Interviewer: The surface this antibody Fv covers is mostly one long loop, flanked by a helix and a strand, on the AMP-binding enzyme C-terminal domain-containing protein from Glycine subgen. Soja.

The target is: MFSVTPTELEGLLVSHPEILDVVISHAQAGEVPVAYFVRSPNSSLIEEGVKKFIAKQIFDLAKTQNKLNGVLKIKVSFINVVPKTTSGKILRRELIEKVRSKI

The starting design is: VH: QVQLQQPGAELVMPGASVKLSCKASGYIYDNDNMHWVKQRPGEGLEWIGEILVYIGYTNDNQKFKGKATLTVDKSSSTAYMQLSSLTSEDSAVYYCARNYQPYRGGFAIDYWGQGTSVTVSS VL: DIQMTQSPSSLSASLGGKVTITCKASQDIKNRVAWYQHKPGKGPRLLIHYFSRLQPGIPSRFSGSGSGRDYSFSISNLEPVDIATYYCLQHRDLITFGAGTKLELK

Folding the sequences together gives this model.
Amino acid sequence: MFSVTPTELEGLLVSHPEILDVVISHAQAGEVPVAYFVRSPNSSLIEEGVKKFIAKQIFDLAKTQNKLNGVLKIKVSFINVVPKTTSGKILRRELIEKVRSKI
Amino acid sequence: QVQLQQPGAELVMPGASVKLSCKASGYIYDNDNMHWVKQRPGEGLEWIGEILVYIGYTNDNQKFKGKATLTVDKSSSTAYMQLSSLTSEDSAVYYCARNYQPYRGGFAIDYWGQGTSVTVSS
Amino acid sequence: DIQMTQSPSSLSASLGGKVTITCKASQDIKNRVAWYQHKPGKGPRLLIHYFSRLQPGIPSRFSGSGSGRDYSFSISNLEPVDIATYYCLQHRDLITFGAGTKLELK
């Protein structure tokens, strides 16, 4: 019955030693969220490994909070950098548009 | 070594436009924010705006809307600023400067070009 | 927009001495302050970022401190190479420079 906020999940996911940064899209109704990951140089992480890590973090959170979370369907995308202004504003919409255009 | 190369001087006529360049070298150019800064003779530094190289997004000082337009050309590792409708108020030194975009934290504007001196003649 | 009030506008000091420059923001900027040295004919040089962290290669005689709206920058054991104009910069919301402080030797 509990849903994890994008910001809360992002905080959990950066605990992985090979994940440098992450941003989760604000999905529209009916769309599966996408987690955009920046991997460390020479990382061997692949989509399957990241999905296992996400599942583990969600499971551990549900146990710690004594809550049930459903299985979260989430897409994984690897990117080189999370676009931010110098004051720290994350440009989520612009990132999504950039990835969809395959640039 | 990180370098931001700018032309030394531009002499331009009132009412014209000029496009200033800032060529980056010594690092991978696709994960920076490039800043532009104005300094009139005898005055301090004034921020014009930034462009996020990865996505082309601009974040501008409202004062320079309609005056300055920021673009990048990733293939040549060059950032550009076009100044339009030039007047004597636009005579200044213009700097480019980078903010390397690390994962989480650190927002230092750490490397600067040497500046381009723009003189708007009468 | 966040305004940065830098003082003093100019300083005269002796070699080996210490100077302090202040910047006051119009609102809390959460330590998002940097300090720059600017010499004629050169681009500005980053000295301190995140209010108190020295850039690699910057001598420890440069220091920064503060919190909230009030920030200070100091140079101890002044050397001739420190003759320059100094600027604070906030990056909490957009980018704003202080007006600058011109440092001269007596």
């Amino acid at each position: 019955m509990f849903s994890v906020t994008p910001t809360e999940l992002e905080g959990l996911l950066v605990s992985h030693p090979e994940i440098l940064d992450v941003v989760i899209s604000h999905a529209q109704a009916g769309e599966v969220p996408v987690a955009y990951f920046v991997r460390s140089p020479n990382s061997s992480l692949i989509e399957e490994g990241v999905k296992k890590f996400i599942a583990k973090q969600i499971f551990d959170l549900a146990k710690t909070q004594n809550k049930l979370n459903g299985v979260l369907k989430i897409k994984v995308s690897f990117i080189n950098v999370v676009p931010k202004t110098t004051s720290g504003k994350i440009l989520r919409r612009e990132l999504i548009e950039k990835v969809r255009s395959k640039i | 070594q990180v370098q931001l190369q700018q032309p030394g001087a531009e002499l331009v006529m009132p009412g014209a436009s000029v496009k200033l360049s800032c060529k980056a070298s010594g690092y991978i150019y696709d994960n920076d924010n490039m800043h532009w800064v104005k300094q009139r003779p005898g005055e301090g530094l004034e921020w014009i705006g930034e462009i996020l190289v990865y996505i082309g997004y601009t974040n501008d000082n409202q004062k320079f809307k309609g005056k300055a337009t920021l673009t990048v050309d990733k293939s040549s590792s060059t950032a550009y600023m076009q100044l339009s409708s030039l007047t004597s108020e636009d005579s200044a030194v213009y700097y480019c400067a980078r903010n390397y975009q690390p994962y989480r934290g650190g927002f230092a504007i750490d490397y600067w070009g040497q500046g381009t001196s723009v003189t708007v003649s009468s | 927009d966040i305004q940065m009030t830098q003082s003093p506008s100019s300083l005269s000091a002796s070699l080996g001495g210490k100077v302090t420059i202040t910047c006051k923001a119009s609102q809390d900027i959460k330590n998002r302050v940097a300090w720059y040295q600017h010499k004629p004919g050169k681009g500005p040089r980053l000295l301190i970022h995140y209010f108190s962290r020295l850039q690699p290669g910057i001598p420890s005689r440069f220091s920064g401190s503060g919190s909230g709206r009030d920030y200070s920058f100091s140079i101890s054991n002044l050397e001739p190479v420190d003759i320059a104009t100094y600027y604070c910069l906030q990056h909490r919301d957009l980018i704003t420079f202080g007006a600058g402080t011109k440092l001269e030797l007596k």

Designer: Every structure and outcome here is a computed prediction, not a measurement. Numbering is sequential along each chain. Binder residues are marked heavy or light, and unmarked ones are the target's. The loop runs from I79 to L91, the helix carries E94 and K98, and the strand carries L20 and D21.

Interviewer: The first trial combines heavy L52I, Y57I and N59K with light D93M. Does it bind less well than the start?

Designer: Yes, far less well, by prediction. Originally heavy L52 touches P83, K84 and L91, heavy Y57 touches L91 and E94, heavy N59 meets T85, and light D93 grazes S87. The variant has no reliable placement, so the cause is unclear. The start stays.

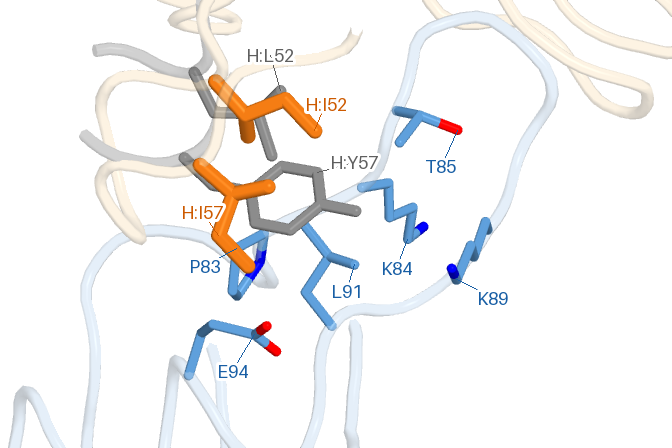
Heavy L52I and Y57I overlaid on the earlier pose near P83, L91 and E94, with old side chains gray, new ones orange and target residues blue. In every panel, a dashed line is a polar contact in that particular model; only those that persist from model to model count as bonds in the text.

Interviewer: Is heavy L52I with light H91N a downgrade?

Designer: No, a predicted upgrade, and it becomes the best design so far. Heavy I52 keeps P83 and L91 and trades K84 for T85, while light position 91 still only brushes T86 and S87. Isoleucine's earlier branching may suit this largely nonpolar patch, though either mutation could be responsible.

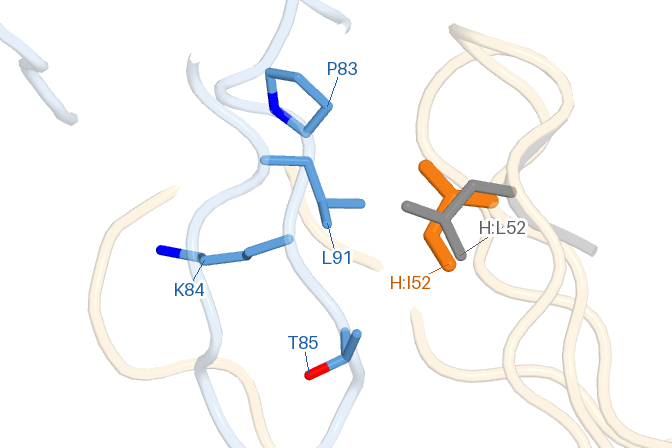
Heavy L52I beside P83, K84, T85 and L91.

Interviewer: Are heavy N99H and F107T enhancing, neutral or detrimental?

Designer: Detrimental, in the model, so neither is kept. Histidine preserves heavy N99's hydrogen bond to T86, but threonine loses heavy F107's contact with S87, perhaps because it is too short.

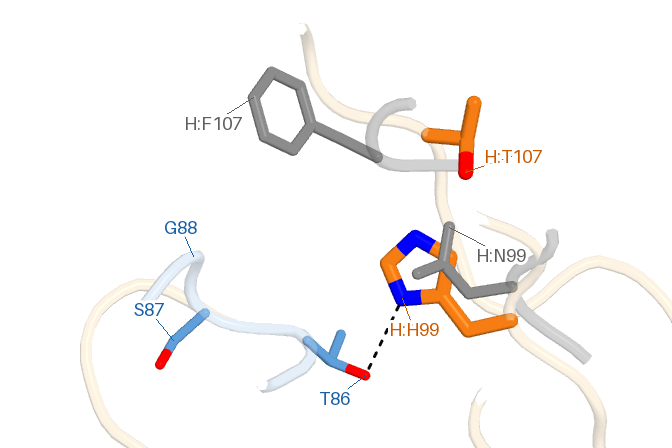
Heavy N99H and F107T near T86, S87 and G88.

Interviewer: Would heavy I55V, Q101N and G106D with light R53K gain or lose affinity?

Designer: A gain is predicted, and all four join the best design so far. Heavy V55 gives up L91 but keeps P83, E94 and K98. Heavy N101 leaves K84 to touch V81 and hydrogen-bond to the V82 backbone, which may suit a shorter amide. The other two positions stay clear of the target. Heavy K74 also stops sitting near the like-charged K98. No single mutation can take the credit.

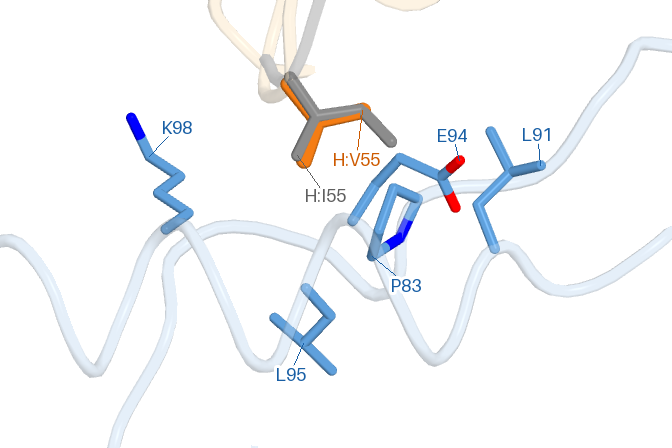
Heavy I55V near P83, L91, E94 and K98.

Interviewer: Does the variant with heavy V55G and N99T bind less well than that design?

Designer: Yes, less well, the model says, and it is dropped. Threonine maintains the T86 hydrogen bond, but glycine loses P83 and E94 and only skims K98. Heavy D30 and Y54 also lose their bonds to N80. Valine's bulk may help seat its loop.

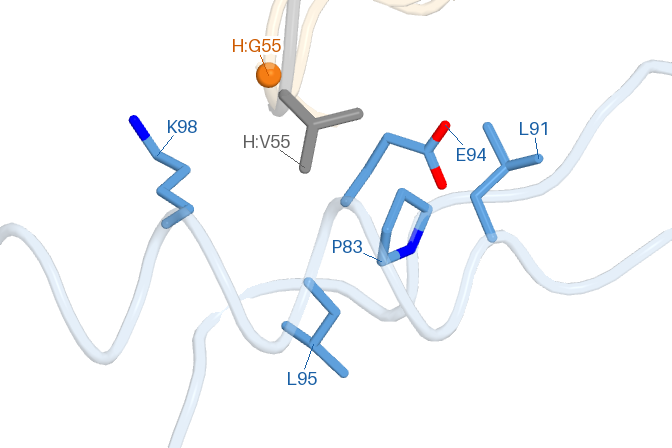
Heavy V55G near P83, E94 and K98.

Interviewer: Should heavy N31D, V55T, Y57W and N101P count as a downgrade?

Designer: Yes, a large predicted downgrade, with no dependable pose. The original residues cover V81, P83, L91 and the helix. Proline lacks the amide with which heavy N101 can bond to V82, but that is only one possible cause. We keep none.

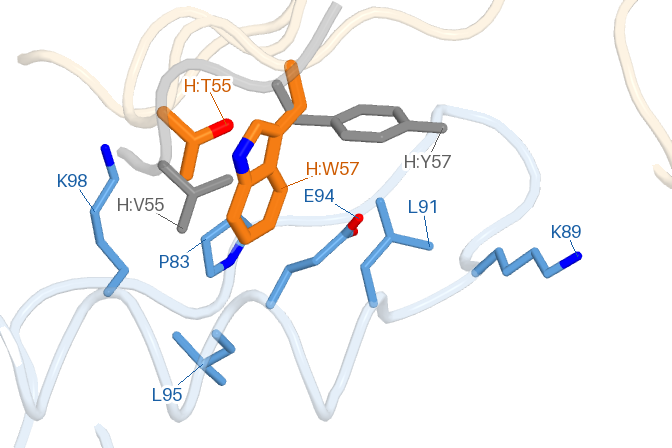
Heavy Y57W and V55T near P83, L91, E94 and K98.

Interviewer: How would you classify heavy H35N, Y57R, N101W and Y103F?

Designer: Strongly detrimental in prediction, so they are discarded. Heavy N35 loses histidine's hydrogen bond to T86. Heavy W101 abandons V81 and V82 for K84, T85, T86 and G88, and heavy F103 loses a backbone bond to K84. Heavy R57 gains a salt bridge with E94 but approaches the positive K89. The lost hydrogen bonds may outweigh the new contacts.

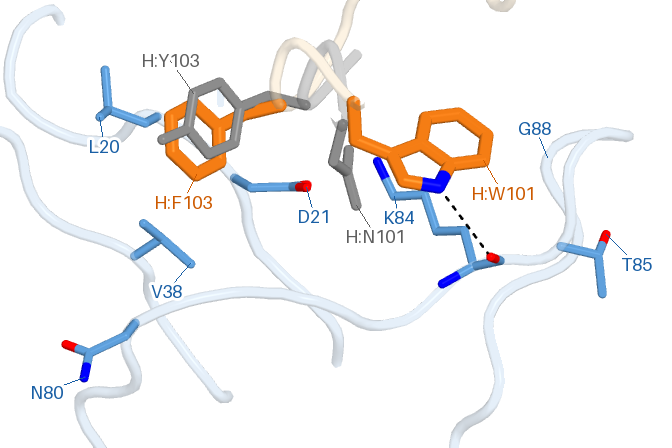
Heavy Y103F and N101W near L20, D21, V38 and K84.

Interviewer: Are light N91E and R92Q likely to gain or lose affinity?

Designer: Likely neither; predicted affinity holds. Light E91 moves from slight contact to resting against T86, and its backbone bonds to S87. Light Q92 grazes S87 as arginine does. This edge seems tolerant, but the best design so far is unchanged.

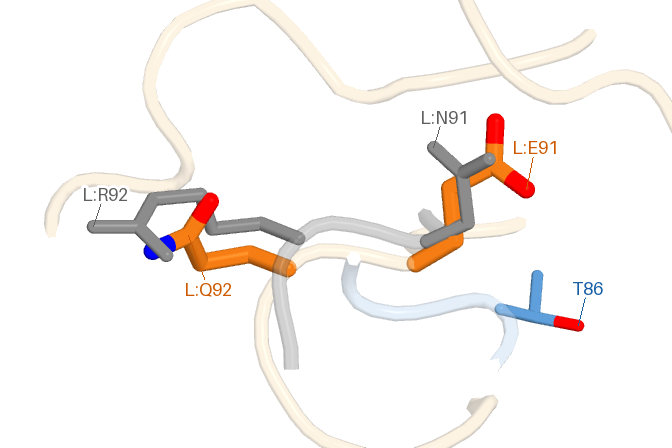
Light N91E and R92Q beside T86.

Interviewer: With heavy I52V, Y54A, Y57V and N101D, is binding weaker?

Designer: Yes, much weaker as modelled, and the set is dropped. The valines retain their predecessors' contacts. Alanine, however, loses heavy Y54's reach across I79, N80 and V81, and heavy D101 lets go of V81 and V82. Unlike asparagine, aspartate cannot donate a side-chain hydrogen bond. That end of the target loop seems left unsupported.

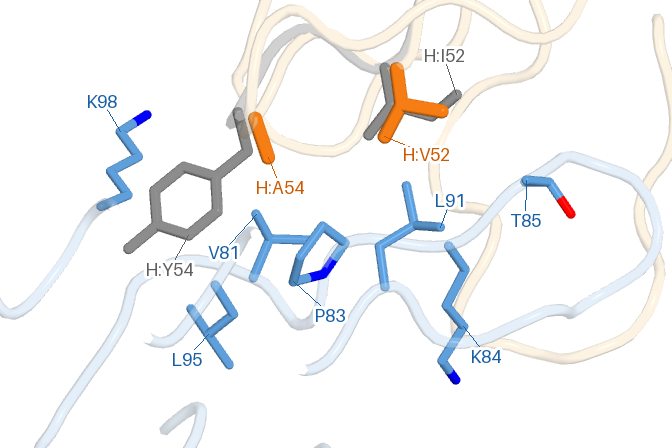
Heavy Y54A and I52V near V81, P83, T85 and L91.

Interviewer: Would you call heavy E50V with N101V a downgrade?

Designer: Yes, a steep one in prediction, so we leave it. No trustworthy complex emerges. Heavy E50 hydrogen-bonds to both the side chain and backbone of T86, and heavy N101 bonds to V82. Valine's side chain can do neither job, a plausible explanation.

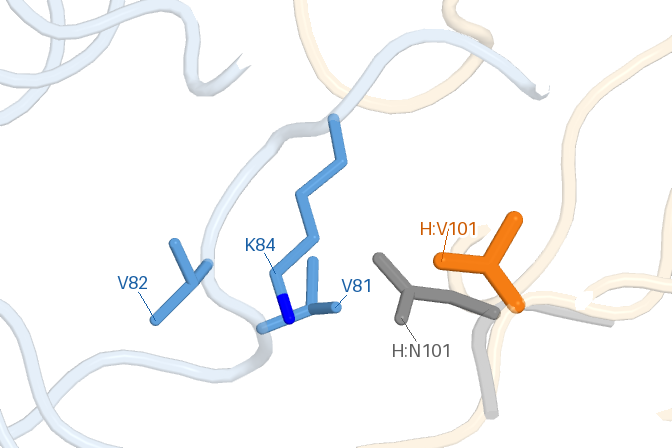
Heavy N101V overlaid on the earlier pose near V81, V82 and K84.

Interviewer: What is the effect of heavy Y54L and N101R with light R32N and N91H?

Designer: Very detrimental, as computed, and none is retained. Heavy L54 still meets V81, P83 and K98 but loses I79 and N80. Heavy R101 only skims the loop, and light N32 loses arginine's bond to the S87 backbone. Light H91 remains peripheral. Losses at both ends of the loop probably add up.

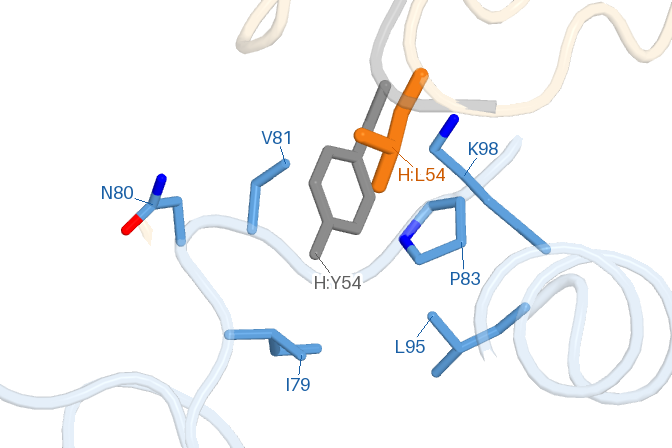
Heavy Y54L near I79, N80, V81, P83 and K98.

Interviewer: Should heavy N33R and Y103P raise or lower affinity?

Designer: Lower it sharply, the model predicts, so both are dropped. The pose is uncertain. Heavy N33 bonds to T86 and the K84 backbone, where arginine may be too long. Proline could not be expected to cover L20, D21 and V38 as heavy Y103 does.

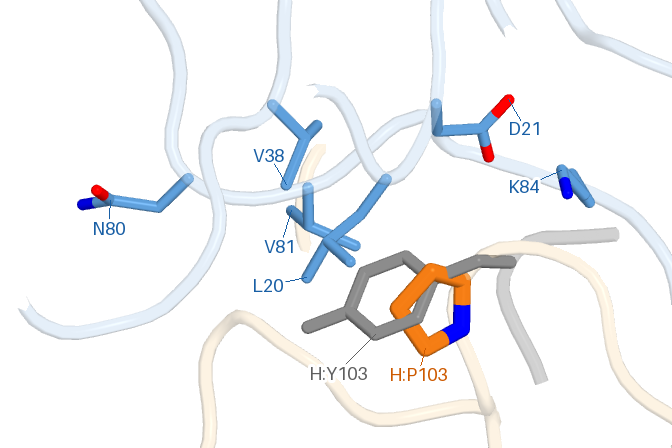
Heavy Y103P near L20, D21, V38 and K84.

Interviewer: Does the heavy E50Q and Y54W variant bind less well?

Designer: Yes, far less well in prediction, with no settled binding mode. Glutamine removes the charge that may strengthen heavy E50's bonds to T86. Tryptophan is bulkier and lacks the hydroxyl that heavy Y54 can offer the N80 backbone. Either could matter, and neither stays.

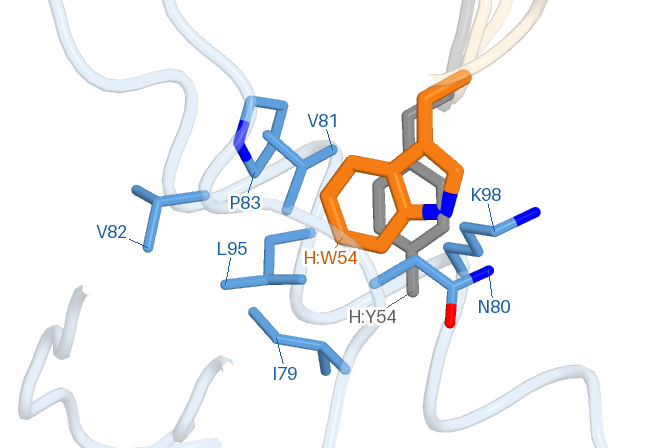
Heavy Y54W overlaid on the earlier pose near N80, V81, P83 and K98.

Interviewer: Is it a downgrade to add heavy N33T, N99L and R104H with light D93T?

Designer: Yes, a major predicted downgrade, which we set aside. Heavy N33 and N99 both bond to T86, heavy R104 pairs with D21, and light D93 brushes S87. Leucine has no polar side chain and histidine is mostly uncharged, but without a credible pose those explanations remain guesses.

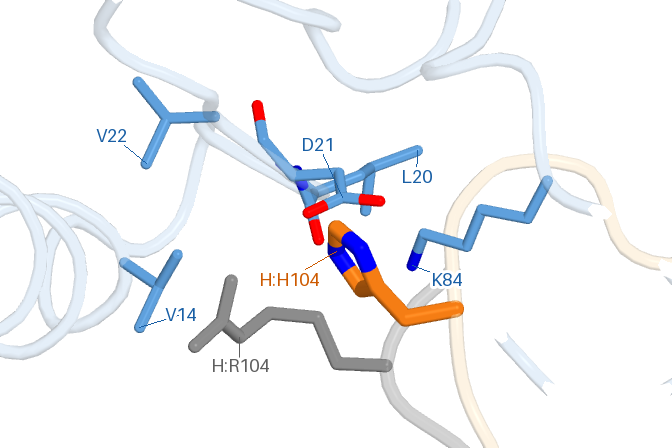
Heavy R104H overlaid on the earlier pose near V14, L20 and D21.

Interviewer: How do heavy N101F and light I95H rate?

Designer: Highly detrimental, by the model, which cannot place the variant reliably. Phenylalanine removes the amide facing V82, and histidine puts a polar ring where light I95 rests against T86. Both may fit poorly, and neither is kept.

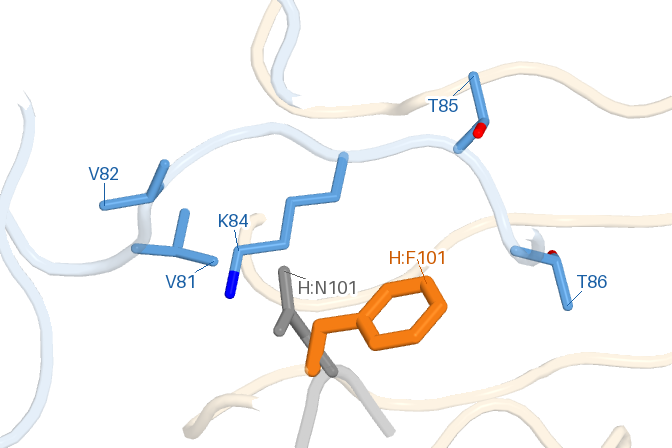
Heavy N101F near V81, V82 and K84.

Interviewer: Do heavy D30E and I109L gain or lose affinity?

Designer: They likely lose it, so they are dropped. Heavy E30 keeps the hydrogen bond to N80 but lies less snugly against it, and heavy L109 loses a faint touch on T86. Heavy N33's bond to T86 also disappears, suggesting that even conservative mutations can shift their neighbors.

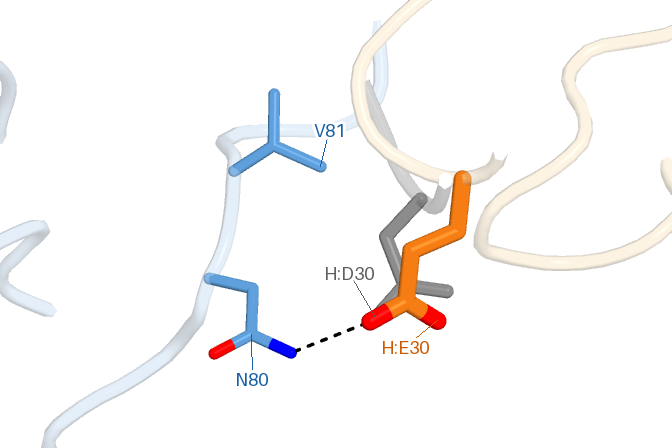
Heavy D30E beside N80 and V81.

Interviewer: Do heavy N31S, N33Q and Y103V with light N91T weaken binding?

Designer: Yes, it is predicted to be weaker, and they are not adopted. Heavy S31 keeps V81 and light T91 moves against T86. But heavy Q33 bonds only to K84, losing T86, and heavy V103 retains only L20. Asparagine's length and an aromatic ring's breadth may be what is missing.

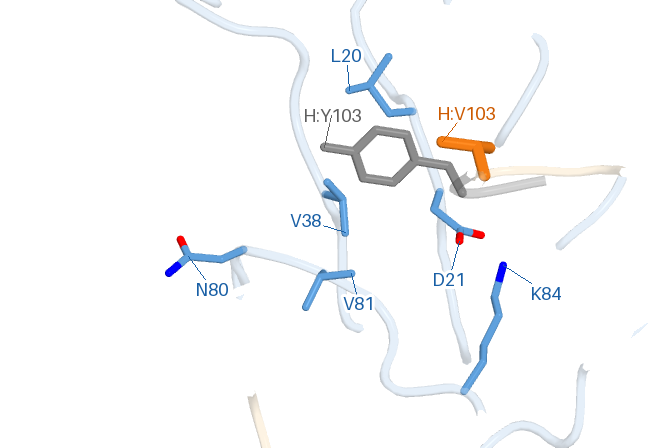
Heavy Y103V near L20, D21, V38 and K84.

Interviewer: Are heavy N31T, Y54E, Y57L and R104H a downgrade?

Designer: Yes, a large one as computed, without a convincing pose. Heavy N31's contact with V81, both tyrosine rings and the salt bridge to D21 are all at stake. Glutamate may be ill suited to the nonpolar I79, V81 and P83, though nothing isolates it.

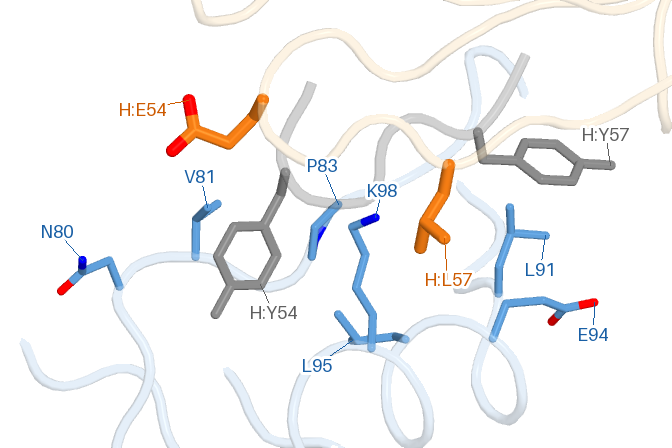
Heavy Y54E and Y57L near V81, P83, L91 and E94.

Interviewer: Which design comes out best, and what does this target want?

Designer: The design from trial 4, carrying heavy L52I, I55V, Q101N and G106D with light R53K and H91N. It is predicted to bind far better than the start, with moderate confidence in the interface.

Its sequence is: VH: QVQLQQPGAELVMPGASVKLSCKASGYIYDNDNMHWVKQRPGEGLEWIGEIIVYVGYTNDNQKFKGKATLTVDKSSSTAYMQLSSLTSEDSAVYYCARNYNPYRGDFAIDYWGQGTSVTVSS VL: DIQMTQSPSSLSASLGGKVTITCKASQDIKNRVAWYQHKPGKGPRLLIHYFSKLQPGIPSRFSGSGSGRDYSFSISNLEPVDIATYYCLQNRDLITFGAGTKLELK

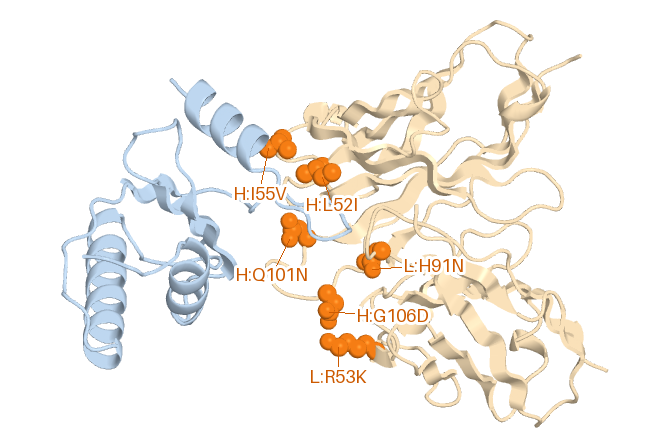
The final complex, with the target pale blue, the binder pale orange and side chains that differ from the start as orange spheres.

Designer: The predictions favor surrounding T86 with hydrogen-bonding side chains: heavy N33, H35, E50 and N99. They favor branched nonpolar residues at heavy 52 and 55 over P83, and short polar ones at heavy 30 and 101 for N80 and the V82 backbone. Tyrosines suit the broader patches, with heavy Y54 along I79 to P83, heavy Y57 on L91 and E94, and heavy Y103 on L20, D21 and V38. Heavy F107 lies against the loop, heavy R104 supplies a positive charge for D21, and light R32 reaches the S87 backbone.

Light positions 91 and 92 appear more forgiving. Since mutations always come in groups here, individual roles are inferred, but the predictions argue against shrinking the aromatic residues, replacing heavy N101 with something bulky, nonpolar or charged, or disturbing the hydrogen bonds around T86.